A binder for this site on the DUF3977 family protein from Shouchella faces a chemically mixed surface. Its strands and loops set acidic and basic side chains among aromatic and aliphatic ones, so an antibody Fv must cover the nonpolar groups without stranding the charges. All structures and outcomes here are computed from modelled interfaces, not measured.

Target sequence: MKYIECGWGNRWVLRTEVEHRDGSETEYRGWKGPVSVQSVYFRLWVGQTILILDSKEGWKRQQKTQSRFKCVVGLVSN

Starting Fv: VH: QVKLVESGGGVVQPGRSLRLSCEASGFFFSYGYMHWVRQAPGKGLEWVAVIWLYGDYEYYADSVKGRFTISRDNSKNTVFMQMDSLRAEDTAVYYCHRILKLHPDWDAYWGQGTLVTVSS VL: DIQMTQSPSTLSASVGDRVTITCRASQFINDKVAWYQQKPGKAPKLLIYKANILESGVPSRFSGSGSETHFTLTISSLQPDDVATYYCQETYLARTTFGQGTKVEIK

The two are predicted to dock like this:
Amino acid sequence: MKYIECGWGNRWVLRTEVEHRDGSETEYRGWKGPVSVQSVYFRLWVGQTILILDSKEGWKRQQKTQSRFKCVVGLVSN
Amino acid sequence: QVKLVESGGGVVQPGRSLRLSCEASGFFFSYGYMHWVRQAPGKGLEWVAVIWLYGDYEYYADSVKGRFTISRDNSKNTVFMQMDSLRAEDTAVYYCHRILKLHPDWDAYWGQGTLVTVSS
Amino acid sequence: DIQMTQSPSTLSASVGDRVTITCRASQFINDKVAWYQQKPGKAPKLLIYKANILESGVPSRFSGSGSETHFTLTISSLQPDDVATYYCQETYLARTTFGQGTKVEIK
């Protein structure tokens, strides 16, 4: 699986994370394509709440103990 | 909040089967991995199996390979472990264990466990 | 598979002592180590992830260090509430592995 994310809250960060078949991960700065998009997602940290929207999974709210302000837009690719 | 609830444990004779269930709530179920981890009485934690909830991959510890089968039903937010040909050394508390990676966060979750006792 | 070798297996110390527990990985795992505290009859509780990041709500006397293959969990001043068994976990592979555990006791 490959994840391409664009983040906001500290610094604007574009990253690609490749999750290999054995579960190990490789992270790259920027976009590493090509992609075969499986889903897209949006996450928003507002205080102790994370708001999550995923094109396959729908909408969910999650509570955390750590307060944060951050936004991530991403996609999942084969 | 994130919740994992195991069920299906019990007392069985060697050579019999049990099916464990882990029902999950409070997060997107199909993201990442779900594990079974067991702990024999007075012993340490032993990883048993993993399933990718989004993909088709699963792995097993050598001690259970060929006897145990991990599976999922994403519509029910549930992971299963079918345990066949049970042996006395399979006696343990079985935990459902979730690792959730929501960059920059990393979270680990555990259920309360379900006891499996294999004895004559 | 990755082996995690944890030491010591049992550790006795006095209240206020500095306590150090080590884990060694059989191969490079970057910073992919988590540390857990487990009390009898309870599920493990996350203390540290990514080798050195303290989980929210965990007392600051706990700290983690290390990278690559050698990792430590430190309790700067042991308290009675810290009597428990501690485990390291490699989170580098999907086939995650735990150390054998360290039982910490008060003398």

Numbering is sequential along each chain rather than by an antibody scheme. Binder residues are labelled heavy or light, and unlabelled residues belong to the target.

## Step 1

Heavy Y57T, heavy Y109N and light A94K together make predicted binding worse. Beforehand, heavy Tyr57 lies against Arg21 and hydrogen-bonds to it, light Ala94 pairs backbones with Asp22, and heavy Tyr109 grazes Gln62. The variant cannot be placed reliably, so its contacts offer no explanation. The starting design remains the running best.

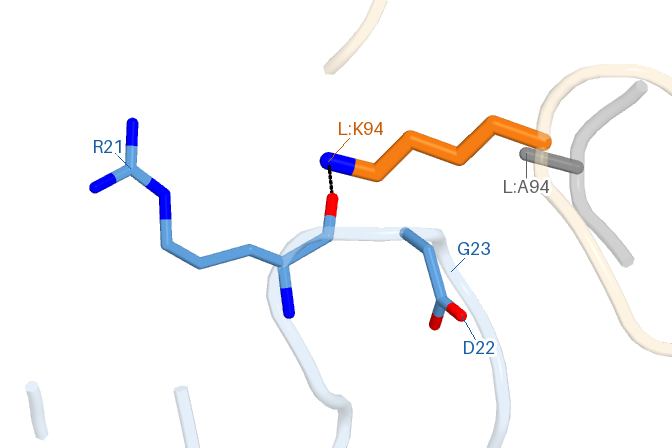
Light A94K near Arg21, Asp22 and Gly23, with the old side chain gray, the new one orange and target residues blue. Each close-up shows one of several predicted models, with close polar atoms joined by dashes; the description keeps to bonds found in a majority of the models.

## Step 2

The heavy S30T variant's modelled grip is about as tight as before. Threonine keeps serine's hydrogen bond to Glu57 and adds packing and a backbone bond there, while heavy Lys101 stops packing on Glu25. Either small hydroxyl residue appears adequate, and serine stays.

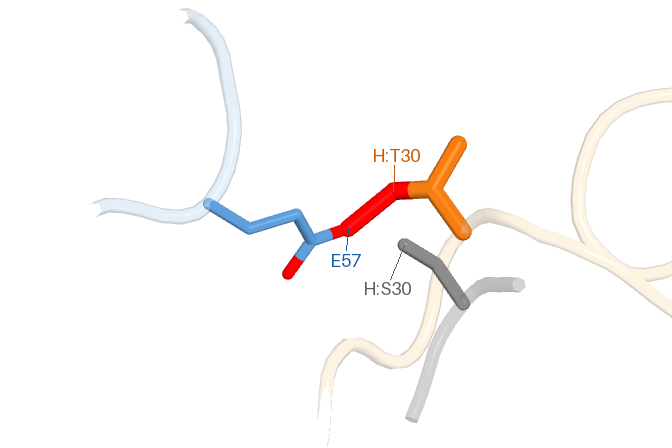
Heavy S30T beside Glu57.

## Step 3

Once heavy F28R is introduced, the predicted interaction weakens. Heavy Phe28 in CDR-H1 covers Ile52, Asp54, Glu57, Gly58 and Trp59, whereas the arginine variant has no dependable pose. Despite the nearby acids, this patch probably suits a broad nonpolar ring better than a flexible cation. The mutation is dropped.

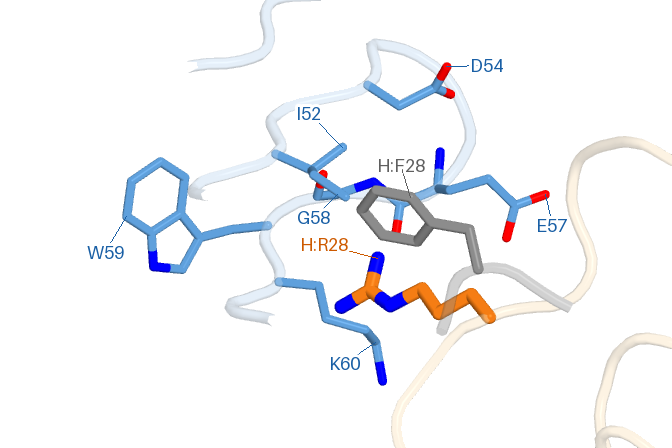
Heavy F28R laid onto the earlier pose, near Ile52, Asp54, Glu57 and Trp59.

## Step 4

Under heavy D105Y and light A94V, computed binding is worse, and neither is kept. Heavy Asp105 hydrogen-bonds to Trp45 and forms a salt bridge with Arg68, which tyrosine cannot reproduce. Valine might also disturb the backbone pairing of light Ala94 with Asp22, but the variant's placement is too uncertain to tell.

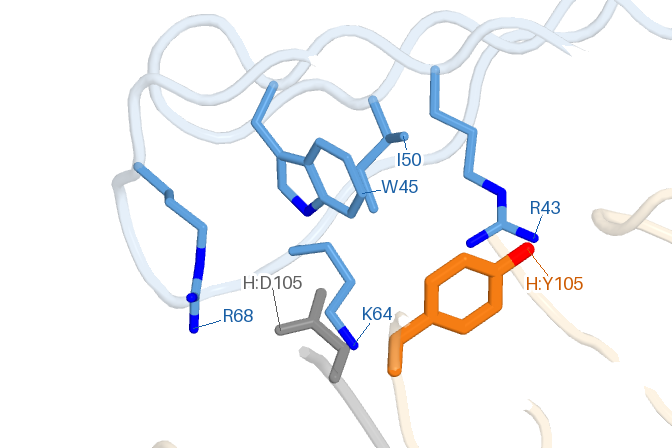
Heavy D105Y laid onto the earlier pose, near Trp45, Lys64 and Arg68.

## Step 5

The combination of heavy Y33Q and heavy H103S seems to do little to predicted binding. Heavy Gln33 replaces ring packing on Glu19 with a hydrogen bond. In CDR-H3, heavy His103 rests on Arg15, while its serine replacement only skims Arg43. Gains and losses may cancel, and the running best is unchanged.

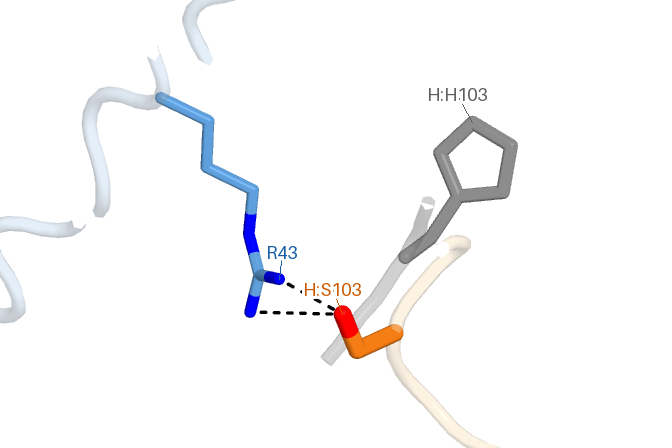
Heavy H103S near Arg43, with the old binder laid onto the new pose.

## Step 6

With heavy W52F and light S56Y, predicted affinity rises, giving a new running best. Light Ser56 offers Thr65 a hydrogen bond, whereas tyrosine spreads against both Gln63 and Thr65. Heavy Phe52 touches Arg21 more lightly than tryptophan does, and heavy Leu102 gains packing on Glu19 and Glu25. The added coverage may outweigh a lost backbone bond between light Tyr92 and Ser24, although neither mutation is tested alone.

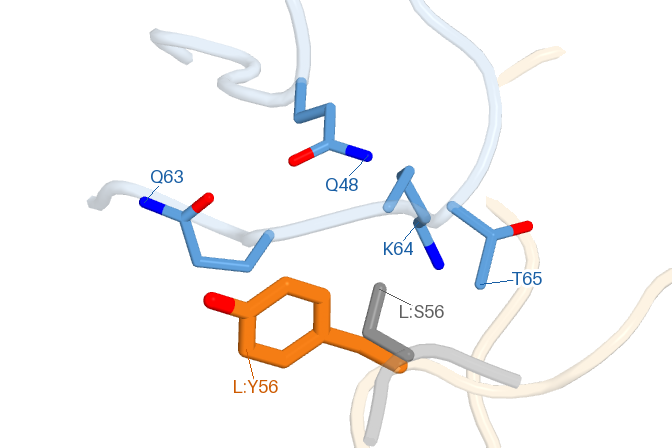
Light S56Y near Gln63, Lys64 and Thr65, with the old binder laid onto the new pose.

## Step 7

In a word, the forecast for heavy D107E is better, and by a large margin. In the running best, heavy Asp107 scarcely reaches Lys60 and Gln62. Glutamate forms a salt bridge with the first and a hydrogen bond with the second, probably because its extra methylene carries the same charge farther. Nearby, heavy His103 gains a hydrogen bond to Asp54 and the heavy Pro104 backbone gains one to Arg43. The mutation is carried forward.

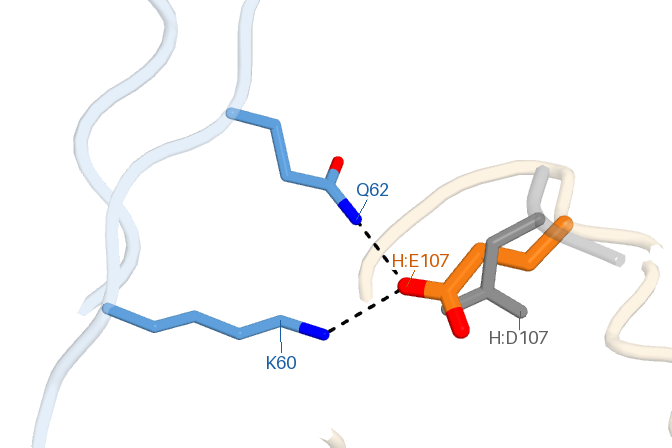
Heavy D107E with Lys60 and Gln62.

## Step 8

The variant with heavy Y59E and heavy K101Y has a looser predicted grip and is discarded. Heavy Lys101 forms a salt bridge with Glu25 and bonds to the Gly23 backbone, but tyrosine only brushes Glu19 and Glu25. Heavy Glu59 loses the bond that tyrosine makes to the Arg21 backbone. Either loss could loosen the hold on this acidic turn.

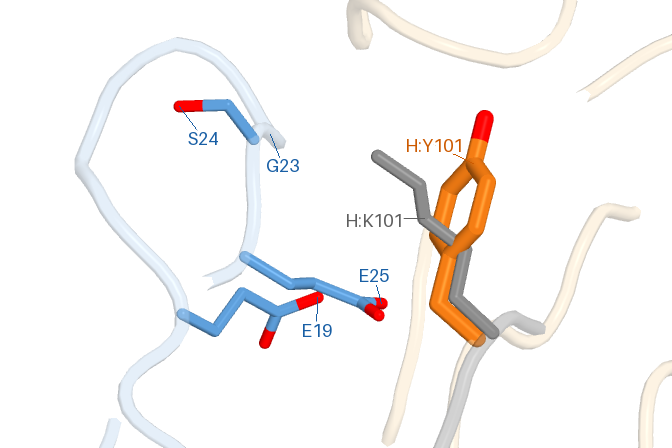
Heavy K101Y near Glu19, Gly23, Ser24 and Glu25.

## Step 9

Once heavy H103Y, heavy W106Y and light K32W are introduced, the modelled interaction strengthens, and all three enter the running best. Heavy Tyr103 keeps histidine's contacts with Tyr3 and Tyr41 and its hydrogen bond to Asp54, while extending its packing to Arg43, Ile52, Asp54 and Val76. Light Trp32 exchanges a salt bridge with Glu25 for packing and a hydrogen bond. Heavy position 106 stays peripheral. Fuller aromatic coverage is a plausible cause, but the credit cannot be divided.

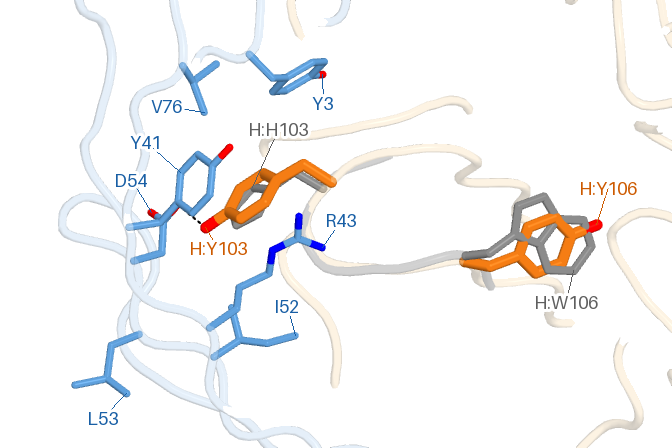
Heavy H103Y and W106Y, with Tyr3, Tyr41, Arg43, Ile52, Asp54 and Val76.

## Step 10

Under heavy S30V, heavy Y103R and light Y92G, predicted binding is far worse, and all are rejected. Heavy Arg103 forms salt bridges with Glu5 and Glu17, but gives up much of tyrosine's packing and sits near Arg15 and Arg43, which probably repel it. Heavy Val30 loses the hydrogen bonds to Glu57, and light Gly92 loses the packing on Ser24.

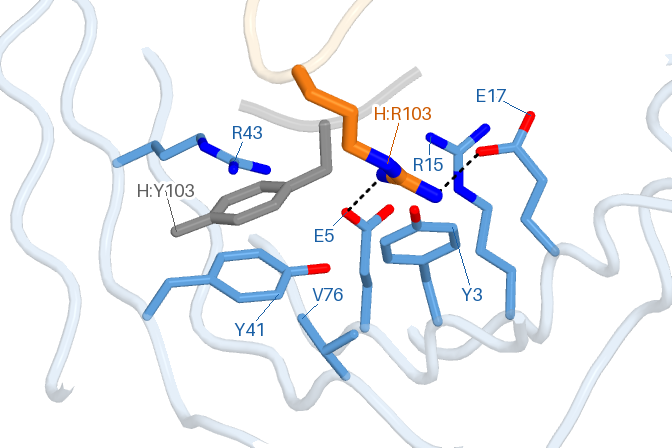
Heavy Y103R among Tyr3, Glu5, Arg15, Glu17 and Arg43.

## Step 11

The heavy Y54G change seems to leave computed binding about where it is. Tyrosine's hydrogen bond to Glu19 and most of its contact with Met1 disappear, while heavy Phe52 now leans on Met1. This CDR-H2 side chain appears dispensable, perhaps because its neighbour compensates. The running best keeps tyrosine.

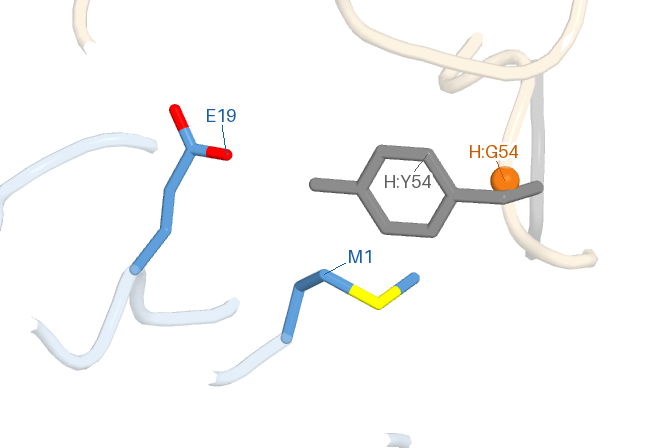
Heavy Y54G near Met1 and Glu19.

## Step 12

With heavy F52Y, heavy K101L and heavy Y103V, predicted affinity falls steeply, and the set is dropped. Leucine cannot supply the charge that heavy Lys101 presents to Glu25, and valine lacks the reach and hydroxyl of heavy Tyr103. No trustworthy pose emerges, so these explanations are tentative, and the effect of adding a hydroxyl to heavy Phe52, beside Arg21, is unknown.

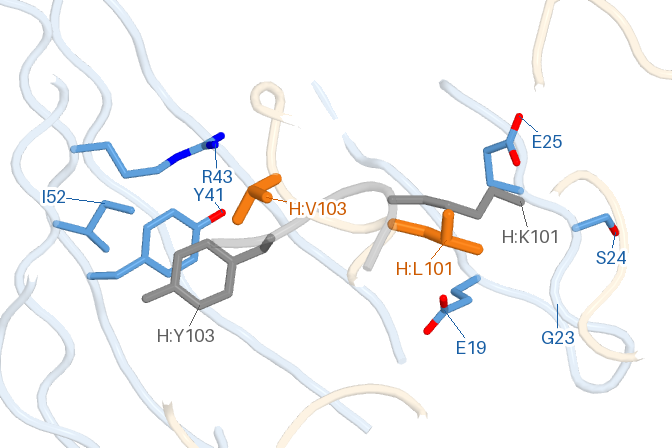
Heavy Y103V and K101L laid onto the earlier pose, near Glu25, Tyr41, Arg43 and Ile52.

## Step 13

For heavy Y103P, heavy Y106W and light Y49F, the one-word prediction is worse. Heavy Pro103 makes only a backbone bond to Arg43 in place of tyrosine's broad contact, and heavy Lys101 loses its salt bridge. Light Phe49, in the framework, lacks the hydroxyl that bonds to Lys64, while heavy Trp106 remains marginal. The vacated strand surface may matter most. None is retained.

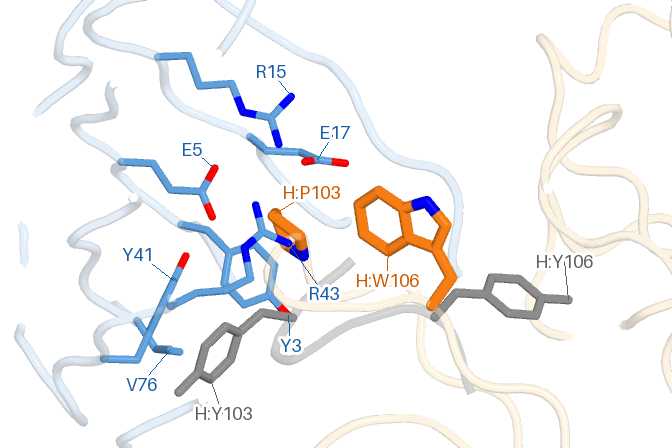
Heavy Y103P and Y106W, with Tyr3, Tyr41, Arg43 and Val76.

## Step 14

The variant carrying heavy S30Q and light W32Y is predicted to grip more loosely and is set aside. Heavy Gln30 preserves the bonds to Glu57 but no longer packs on Lys56. Light Tyr32 hardly meets Glu25, and the heavy Lys101 salt bridge to that residue also disappears. Tryptophan's larger ring and NH donor may suit Glu25 better.

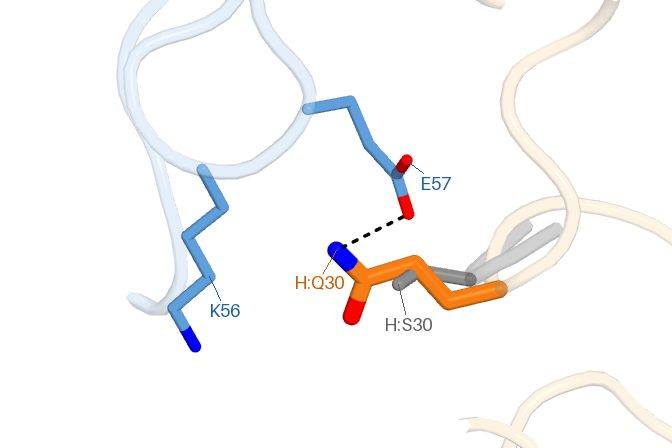
Heavy S30Q near Lys56 and Glu57.

## Step 15

Once heavy L102I, heavy E107M and light Y49F are introduced, the computed interaction weakens, so the running best stands. Heavy Ile102 keeps leucine's packing on Tyr3, Glu17 and Glu25 and adds Glu19. Heavy Met107 rests on Gln62 but forfeits the Lys60 salt bridge, and light Phe49 loses the bond to Lys64. Leaving these lysines without their partners is the likelier cost.

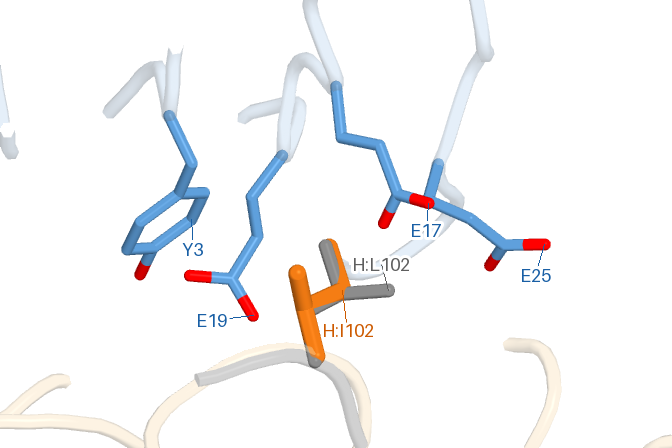
Heavy L102I with Tyr3, Glu17, Glu19 and Glu25.

## Step 16

Under heavy F27Q, heavy F28L and heavy Y103F, modelled binding is worse, and none is adopted. Heavy Gln27 gains a bond to the Trp59 backbone, but heavy Leu28 merely grazes Glu57, abandoning the patch that phenylalanine covers. Heavy Phe103 still packs on Tyr3, Tyr41 and Ile52 but cannot bond to Asp54. Both ring size and the hydroxyl may matter, although their effects are not separated.

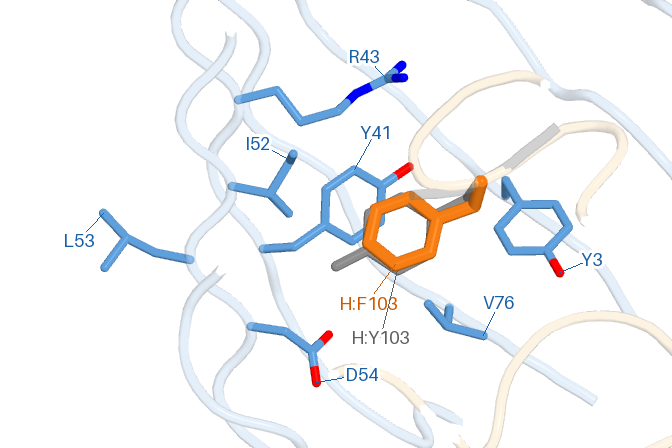
Heavy Y103F with Tyr3, Tyr41, Ile52 and Asp54.

## Step 17

The pairing of heavy Y54F and heavy Y103V seems to hurt predicted binding and is not kept. Heavy Phe54 loses the Glu19 bond but packs on Met1, Gln38 and Val76. Heavy Val103 reaches only Tyr3 and Tyr41, leaving Ile52 and Asp54. Because even glycine is tolerated at heavy position 54, the valine is the stronger suspect.

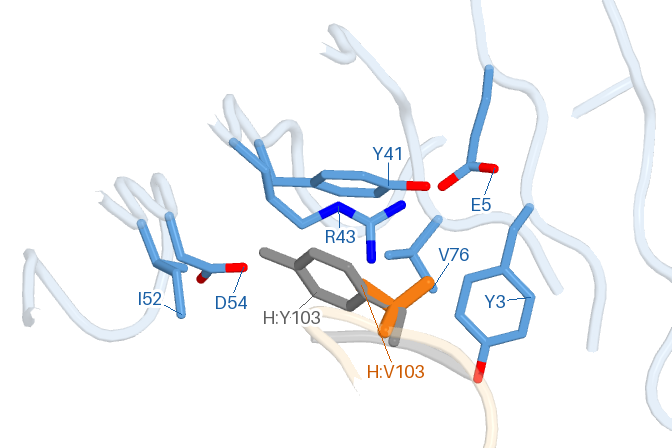
Heavy Y103V near Tyr3, Tyr41, Ile52 and Asp54.

## Step 18

With heavy F28L, heavy F29V and light Y56L, expected affinity falls sharply, and the variant is rejected. Heavy Leu28 retains only Lys60, heavy Val29 loses a faint contact with Glu57, and light Leu56 leaves the stretch from Gln63 to Thr65. The pose shifts, breaking the bonds from heavy Ser30 to Glu57 and heavy Tyr31 to Asp54. The replaced rings may help hold the Fv in register.

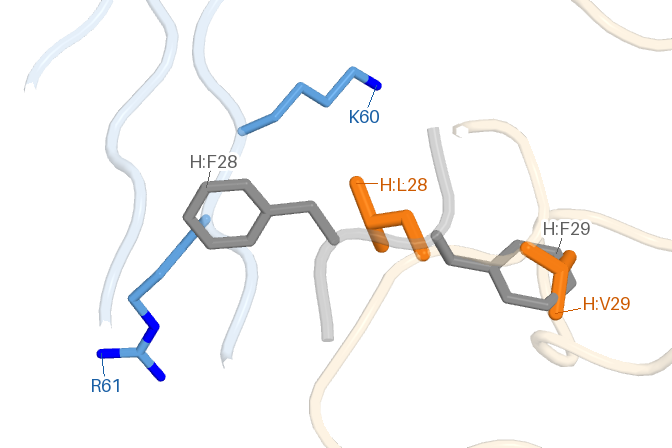
Heavy F28L and F29V near Lys60 and Arg61, with the old binder laid onto the new pose.

## The resulting design

The best design overall comes from step 9 and carries heavy W52F, H103Y, W106Y and D107E with light K32W and S56Y. It is predicted to bind far better than the start, with a confidently modelled interface.

Final Fv: VH: QVKLVESGGGVVQPGRSLRLSCEASGFFFSYGYMHWVRQAPGKGLEWVAVIFLYGDYEYYADSVKGRFTISRDNSKNTVFMQMDSLRAEDTAVYYCHRILKLYPDYEAYWGQGTLVTVSS VL: DIQMTQSPSTLSASVGDRVTITCRASQFINDWVAWYQQKPGKAPKLLIYKANILEYGVPSRFSGSGSETHFTLTISSLQPDDVATYYCQETYLARTTFGQGTKVEIK

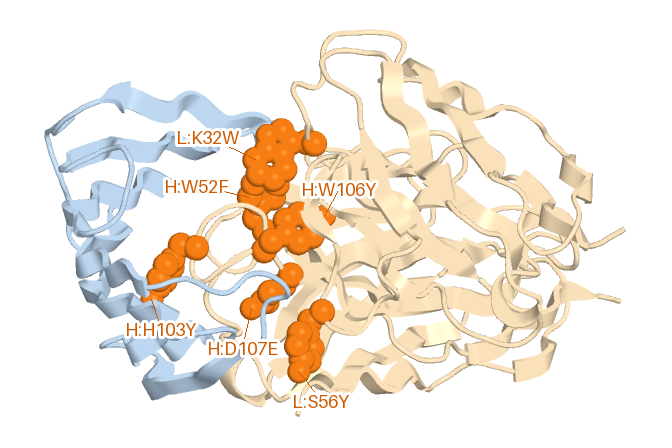
The final complex, with the target pale blue, the binder pale orange and side chains that differ from the start as orange spheres.

The predictions favor aromatic coverage of the strands, with polar partners around it. Heavy position 28 suits phenylalanine over Ile52 and Trp59, and heavy position 103 suits tyrosine, which spans Tyr3, Tyr41 and Ile52 while bonding to Asp54. The clearest single gain is heavy Glu107, an acid long enough to reach Lys60.

With less direct evidence, the models also favor heavy Lys101 and light Trp32 at Glu25, heavy Asp105 and light Tyr49 at Lys64, light Tyr56 along Gln63 to Thr65, and a small hydroxyl residue at heavy position 30 for Glu57. Heavy Tyr57, heavy Tyr59 and light Ala94 hold the Arg21–Asp22 turn, whereas heavy position 54 can spare its side chain. The predictions argue against arginine or smaller aliphatic residues at heavy positions 28 and 103, and against removing the charges that face Glu25 and Lys60.